# A nanobody against an Actinoplanes protein, side chain by side chain

Our target is a pyridoxamine 5'-phosphate oxidase N-terminal domain-containing protein from Actinoplanes ferrugineus.

Here is its sequence: MGRAGICRDMSDLAEEKFVSLTTYRRTGVPVAVPVWIARDGDEWVVTTPADTGKVRRLRHDPRVEMRPSSRFGRVEPDAEVVGGTARVIEDPATCRRMADPIRRKYGVQYRVMLFLEKLFSRKSRDRVILRITPGAAG

And here is our starting binder, a 114-residue nanobody: QVQLVESGGGLVQAGGSLRLSCAASGSLSDIFALGWYRQAPGKQRELVAAILDDGSALYADSVKGRFTLSRDNAKNTVYLQMNSLKPEDTAVYYCNVPEKPGYWGQGTQVTVSS

Structure prediction before any mutation:
């Protein structure tokens, strides 16, 4: 298990309401967006719609970097960076099980999010789980 | 008490682009979504795009593929990038909280000339 380059084990990202998740374009250009995050064992889980840029980027470059974040993506200049690799989990039954820690952590907010999503689009939207293993970022 | 200020409207030719800004302040942790609405003359205000609490975005069918939400990581600001604008997009644009709309500001006028 690699925490190379981290001087201290100061934070569990699962304690943060929002995390800035950095994924990479094929060109190497970083794209950072805020996400919800929850701990599941030694890994983290993130829910996101299947048709987003972060999912497309992870299919060809699984590296991620994470920092504590505001709802809109503001990150403190000296925030520690936590690196990892992400797997995209698409099987619906597996995604429902892996969403349990997220549903537990966010509670009513999770239910309101799904309600607004269905109301606005008049249908459920396909969601995937990003399963993130901590480790050295490349 | 979240406070939202819209800006970035203007006059543009059909087919053109504009980027609107929604600057947010106050108690941001208590909102579940942030939405862009528009109101054309004589019509009701309608929700056209929203960022949900998990960071994902939704779009009305009338703007899907043409409008894109984004954020400024250094600021509490959400942007609405509007491309391939049509005269039908002419409206005053507002941002608010979709699950419980607060006070409406003055909005920002977008005018698309044919």
């Amino acid at each position: 298990m690699g925490r190379a380059g981290i001087c201290r084990d100061m934070s569990d990202l699962a304690e943060e309401k929002f995390v800035s998740l950095t994924t990479y374009r094929r060109t190497g250009v970083p794209v950072a967006v805020p996400v919800w995050i929850a701990r599941d064992g030694d890994e983290w889980v993130v829910t996101t719609p299947a048709d987003t840029g972060k999912v497309r980027r992870l299919r060809h470059d699984p590296r991620v970097e994470m920092r504590p974040s505001s709802r809109f993506g503001r990150v403190e200049p000296d925030a520690e960076v936590v690196g990892g690799t992400a797997r995209v989990i698409e099987d619906p039954a597996t995604c429902r099980r892996m969403a349990d820690p997220i549903r537990r952590k966010y509670g009513v907010q999770y239910r309101v999010m799904l309600f607004l999503e269905k109301l606005f689009s008049r249908k459920s939207r396909d969601r995937v789980i990003l399963r993130i293993t901590p480790g050295a970022a490349g | 008490q979240v406070q939202l200020v819209e800006s970035g409207g203007g006059l543009v030719q059909a087919g053109g682009s504009l980027r609107l800004s929604c600057a947010a302040s106050g108690s941001l942790s208590d909102i579940f979504a942030l939405g862009w609405y528009r109101q054309a003359p004589g019509k009701q205000r309608e929700l056209v795009a929203a960022i949900l609490d998990d960071g994902s975005a939704l779009y009305a069918d009338s703007v899907k593929g043409r409008f894109t939400l984004s954020r400024d990581n250094a600021k509490n600001t959400v942007y609405l990038q509007m491309n391939s604008l049509k005269p039908e997009d002419t409206a005053v644009y507002y941002c608010n909280v979709p699950e419980k709309p607060g006070y409406w500001g003055q909005g920002t006028q977008v005018t698309v000339s044919s």

The site on the target brings together a helical face running from Val108 to Phe120, strand residues such as Pro34, Pro49 and Arg127, and loops carrying Phe18, Trp36, Arg71, Phe72 and Arg125. Numbering is sequential along each chain, without antibody conventions.

A script picks the changes, and we compare each variant with the current lead, the best design so far. Structures and binding outcomes alike are computer predictions, with nothing measured.

## 1. Tyr59→Trp

We begin in the binder's CDR2 with Tyr59→Trp, and the modelled interface improves. The tyrosine only grazes target Phe120, and the tryptophan has no stable contact, so direct contacts don't explain the gain. The effect may be indirect: binder Leu52 now reaches target Phe120, although some contacts elsewhere disappear. This variant becomes the current lead.

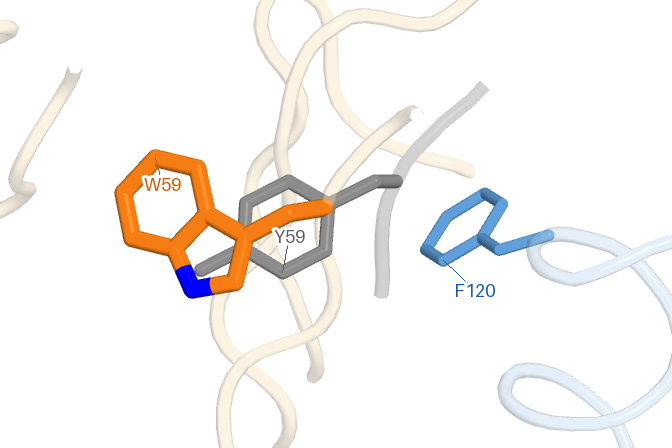
Tyr59→Trp beside target Phe120, with the old side chain gray, the new one orange and the target blue. Each close-up shows one of several predicted models, with close polar atoms joined by dashes; only those that persist from model to model count as bonds in the text.

## 2. Asp54→Met

Asp54→Met, also in CDR2, brings a large predicted loss. The aspartate rests against target Trp36 and Met113 and forms a salt bridge with Arg127. With methionine, the binder cannot be placed reliably. A hydrophobic side chain might suit the first two neighbours, but it cannot pair with arginine's charge, which is probably the trouble.

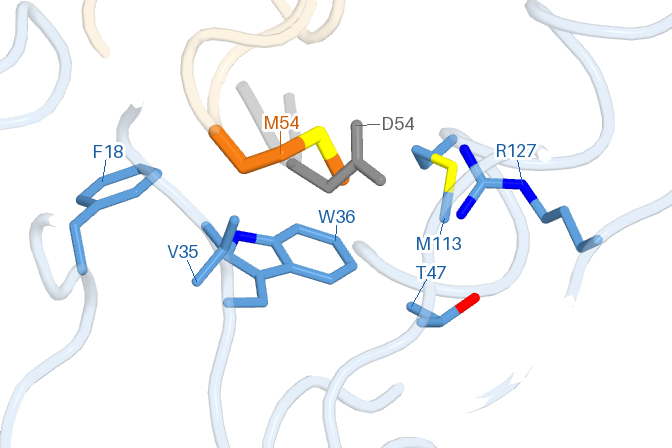
Asp54→Met laid onto the earlier pose, near target Trp36, Met113 and Arg127.

## 3. Asp53→Ile

Next door, Asp53→Ile leaves predicted binding essentially unchanged. Both residues lie against target Trp36 and make a backbone hydrogen bond with it. Isoleucine gives up the salt bridge to target Arg71, but nestles against that arginine, Gln109 and Met113. Added packing seems to offset the lost charge pair. The current lead keeps Asp53.

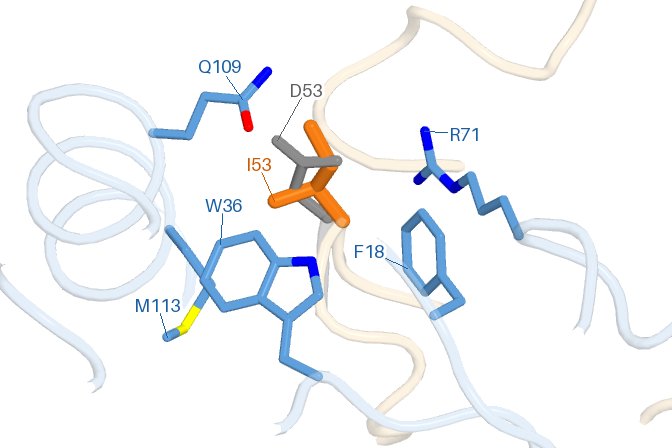
Asp53→Ile among target Trp36, Arg71, Gln109 and Met113.

## 4. Asp53→Val

With Asp53→Val, predicted binding is reduced. Valine touches target Trp36 and Met113, but both the salt bridge and the backbone hydrogen bond are gone. Binder Ser56 and Ala57 also lose their hydrogen bonds to target Arg127 and Arg125. One carbon smaller than isoleucine, valine may fill too little space to compensate.

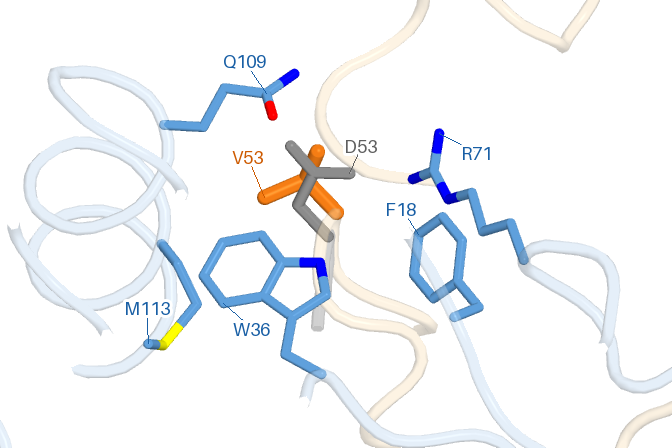
Asp53→Val with target Trp36, Arg71 and Met113.

## 5. Ser56→Lys

Further along CDR2 comes Ser56→Lys, and the modelled interface deteriorates sharply. Serine sits against target Pro49 and hydrogen-bonds to Arg127. We have no trustworthy structure for lysine, but a long, positive side chain could crowd this spot and repel the arginine.

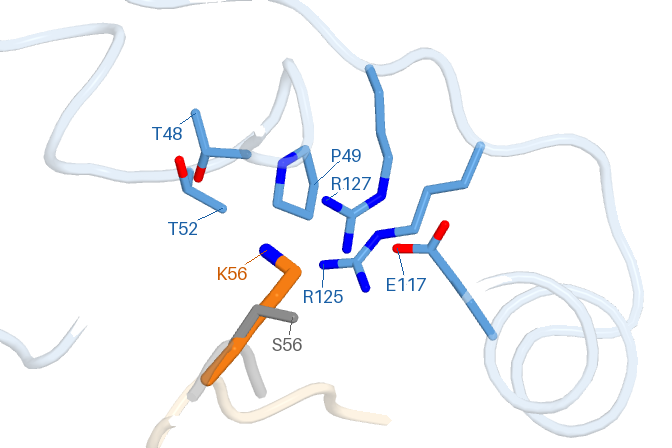
Ser56→Lys laid onto the earlier pose, near target Pro49, Arg125 and Arg127.

## 6. Phe32→Thr

Let's turn to CDR1, where Phe32→Thr gives a predicted loss. The phenyl ring lies on Gln109 and Val112 of the target helix, whereas threonine merely brushes target Arg71 and Leu116. The smaller, more polar residue presumably covers the helix less well.

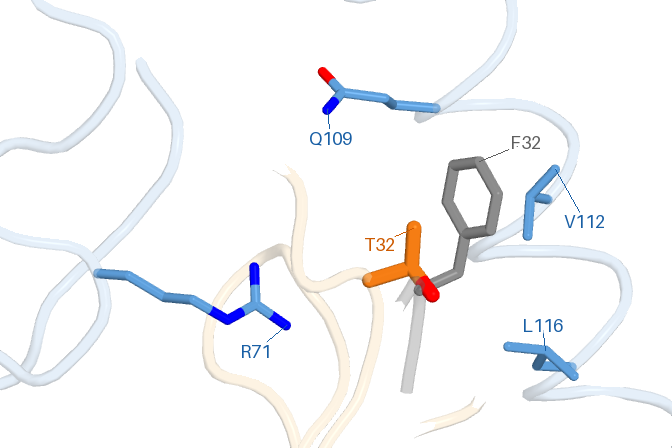
Phe32→Thr with target Arg71, Gln109, Val112 and Leu116.

## 7. Leu58→Ala

Back in CDR2, Leu58→Ala greatly reduces predicted binding. Leucine makes a hydrophobic contact with target Phe120, and once it is trimmed to a methyl group, the binder's position becomes uncertain. That contact may help anchor the loop.

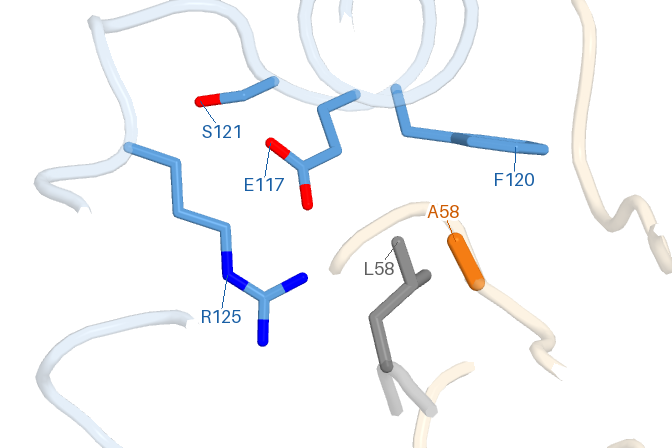
Leu58→Ala beside target Glu117, Phe120 and Arg125.

## 8. Leu58→Gly

Leu58→Gly removes the side chain altogether, and the predicted loss is again large. No dependable arrangement emerges. Glycine has nothing to replace leucine's contact with target Phe120, and it may also loosen the backbone.

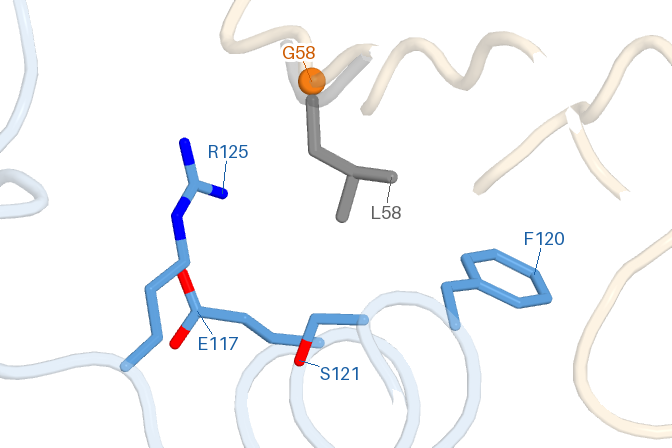
Leu58→Gly laid onto the earlier pose, beside target Glu117, Phe120 and Arg125.

## 9. Asp54→Glu

Now take Asp54→Glu: the modelled interface improves greatly. Glutamate keeps aspartate's contacts with target Trp36 and Met113 and its salt bridge to Arg127, and it also lies against that arginine. The extra methylene plausibly lets the same charge sit more comfortably.

The surroundings adjust too. Binder Asp53 reaches target Phe18 and binder Leu58 reaches target Leu116, while binder Leu52 leaves target Glu117 and Phe120, and binder Ser56 loses its hydrogen bond. The current lead now carries Tyr59→Trp + Asp54→Glu.

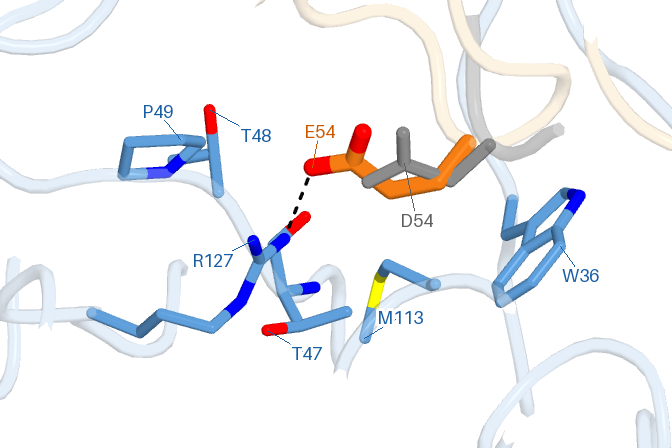
Asp54→Glu among target Trp36, Pro49, Met113 and Arg127.

## 10. Glu54→His

At the same position, Glu54→His produces a large predicted loss. Histidine touches target Phe18 and hydrogen-bonds to Trp36, but gives up Met113 and the Arg127 salt bridge. The binder shifts, losing backbone hydrogen bonds to target Arg71 and Trp36. Together with methionine, this suggests that the position needs a negative charge.

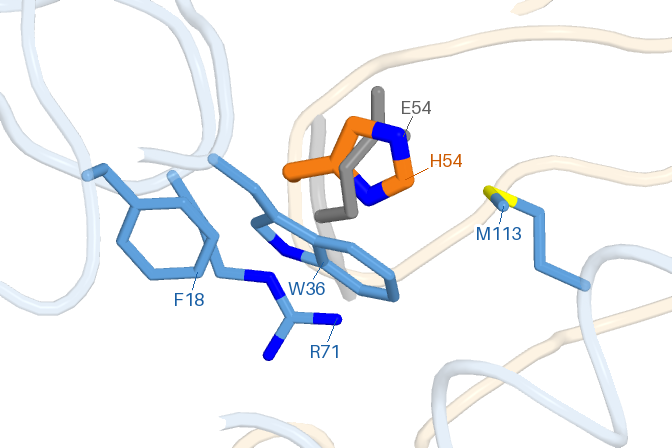
Glu54→His, with the old binder laid onto the new pose, near target Phe18, Trp36 and Met113.

## 11. Phe32→Glu

With Phe32→Glu in CDR1, predicted binding falls steeply. In the current lead, the ring covers target Val108, Gln109 and Val112, while the glutamate variant yields no convincing complex. Burying a charge against those valines is likely to be costly.

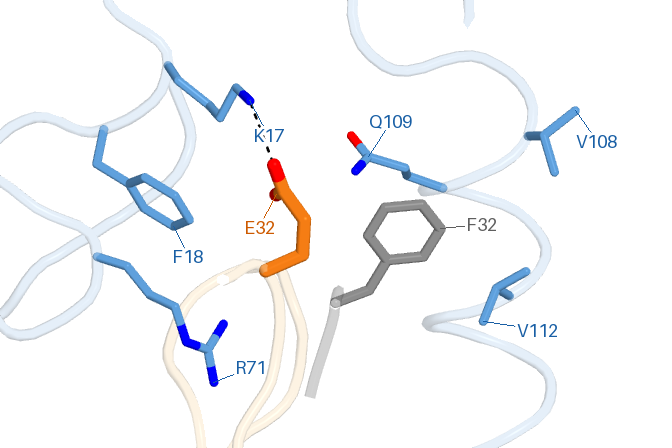
Phe32→Glu with target Arg71, Val108, Gln109 and Val112.

## 12. Asp53→Ser

We return to CDR2 for Asp53→Ser, and the modelled interface deteriorates. Serine preserves the packing and backbone hydrogen bond at target Trp36, but loses Phe18 and the Arg71 salt bridge. New contacts elsewhere, including a backbone hydrogen bond between binder Ser29 and target Lys17, apparently don't cover the cost.

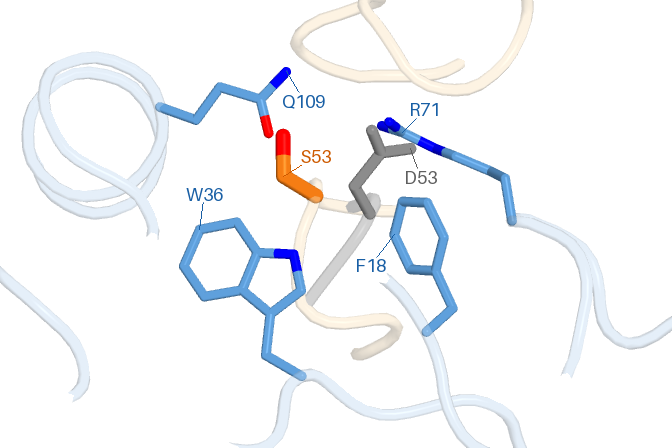
Asp53→Ser beside target Phe18, Trp36 and Arg71.

## 13. Leu58→Ala

Here is Leu58→Ala again, now alongside Glu54, and predicted binding is reduced. Leucine spans target Leu116, Glu117, Phe120 and Arg125, whereas alanine retains only Phe120. Notice that the penalty is milder than before, perhaps because Glu54 helps hold the loop in place.

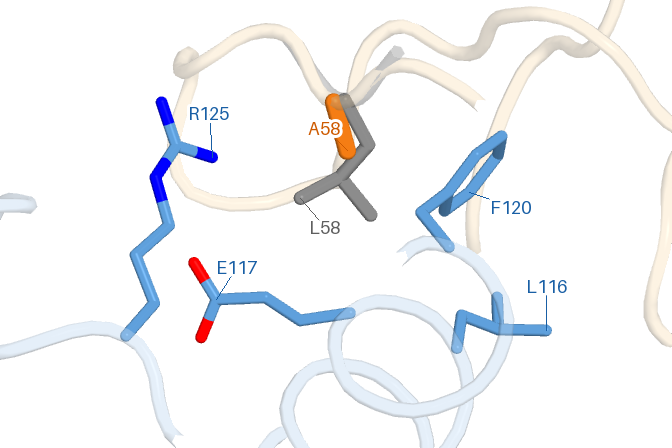
Leu58→Ala among target Leu116, Glu117, Phe120 and Arg125.

## 14. Gly55→Val

Gly55→Val, in the middle of CDR2, gives a large predicted loss. Glycine only skims target Pro34 and Lys54, yet with valine the binder finds no reliable placement. There may be no room for a side chain, or the loop may need a backbone shape that glycine adopts most easily.

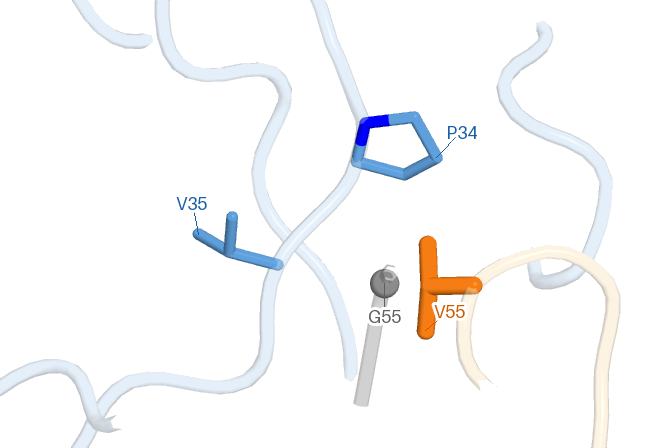
Gly55→Val next to target Pro34 and Val35.

## 15. Asp53→Arg

Asp53→Arg reverses a charge, and the modelled interface deteriorates severely. Aspartate fits against target Phe18 and Trp36 while pairing with Arg71. The new complex is too uncertain to read, but repulsion from that arginine and added bulk are both plausible causes.

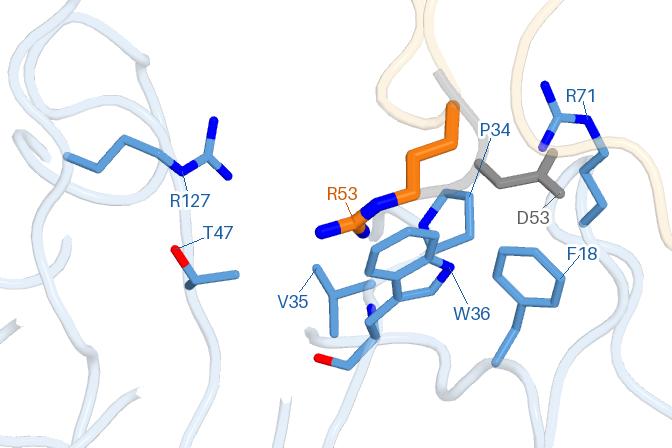
Asp53→Arg among target Phe18, Trp36, Arg71 and Arg127.

## 16. Phe32→Thr

Phe32→Thr, this time with Glu54 present, again reduces predicted binding. Threonine keeps target Gln109 and Val112, loses Val108 and picks up Trp36 and Met113. Meanwhile, binder Ala50, Leu52 and Glu99 lose contacts along the target helix. The new neighbours seem a poor substitute for the ring's broad surface.

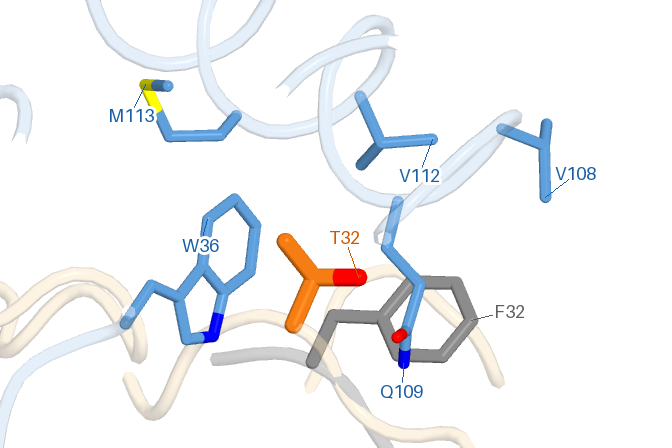
Phe32→Thr with target Trp36, Val108, Gln109, Val112 and Met113.

## 17. Gly55→Ala

Gly55→Ala adds a methyl group, and predicted binding is greatly reduced. Glycine's light touch on target Pro34 and Lys54 gives way to a complex that cannot be modelled with confidence. As with valine, we can suspect tight space or backbone strain, without being able to separate them.

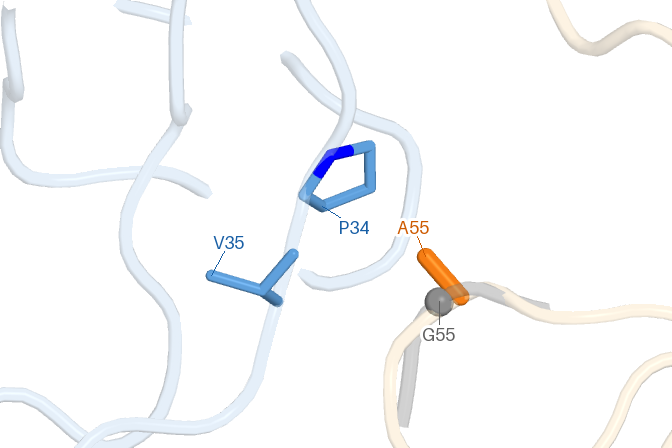
Gly55→Ala laid onto the earlier pose, next to target Pro34 and Val35.

## What this target asks of a binder

The best design overall is variant 9, carrying Tyr59→Trp + Asp54→Glu. Its predicted binding is greatly improved over the start, though confidence in the modelled interface is moderate.

Here is its sequence: QVQLVESGGGLVQAGGSLRLSCAASGSLSDIFALGWYRQAPGKQRELVAAILDEGSALWADSVKGRFTLSRDNAKNTVYLQMNSLKPEDTAVYYCNVPEKPGYWGQGTQVTVSS

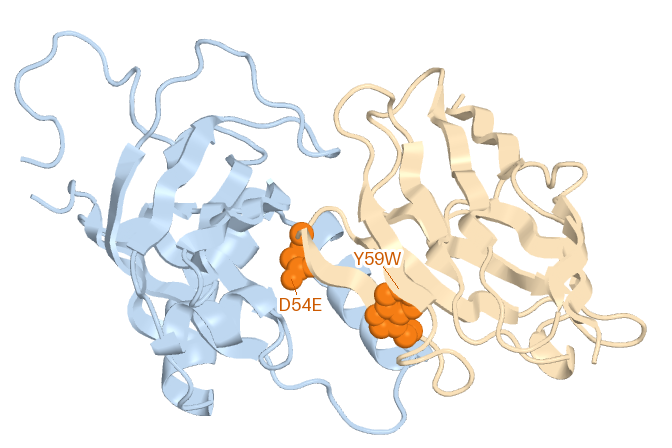
The final complex, with the target pale blue, the binder pale orange and the side chains from Tyr59→Trp + Asp54→Glu as orange spheres.

So what do the predictions favor? At the centre, they favor an acidic CDR2. Binder position 54 does best with glutamate, paired with target Arg127. Aspartate at position 53 suits target Arg71, although isoleucine does about as well in the one background where it is tried.

Along the target helix, they favor substantial hydrophobic side chains: binder Phe32 over target Val108 and Val112, and binder Leu58 against target Leu116 and Phe120. Tryptophan is preferred to tyrosine at position 59, for reasons the contacts leave open. The binder's framework residues Arg71, Asn76 and Val78 also surround target Phe72, but no variant tests them.

On the binder, the predictions argue against shrinking Phe32 or Leu58, placing an acid at 32 or removing the one at 54, and using valine or serine at 53. They also favor keeping positive charge out of positions 53 and 56, near the target's arginines, with a small serine at 56 and glycine at 55.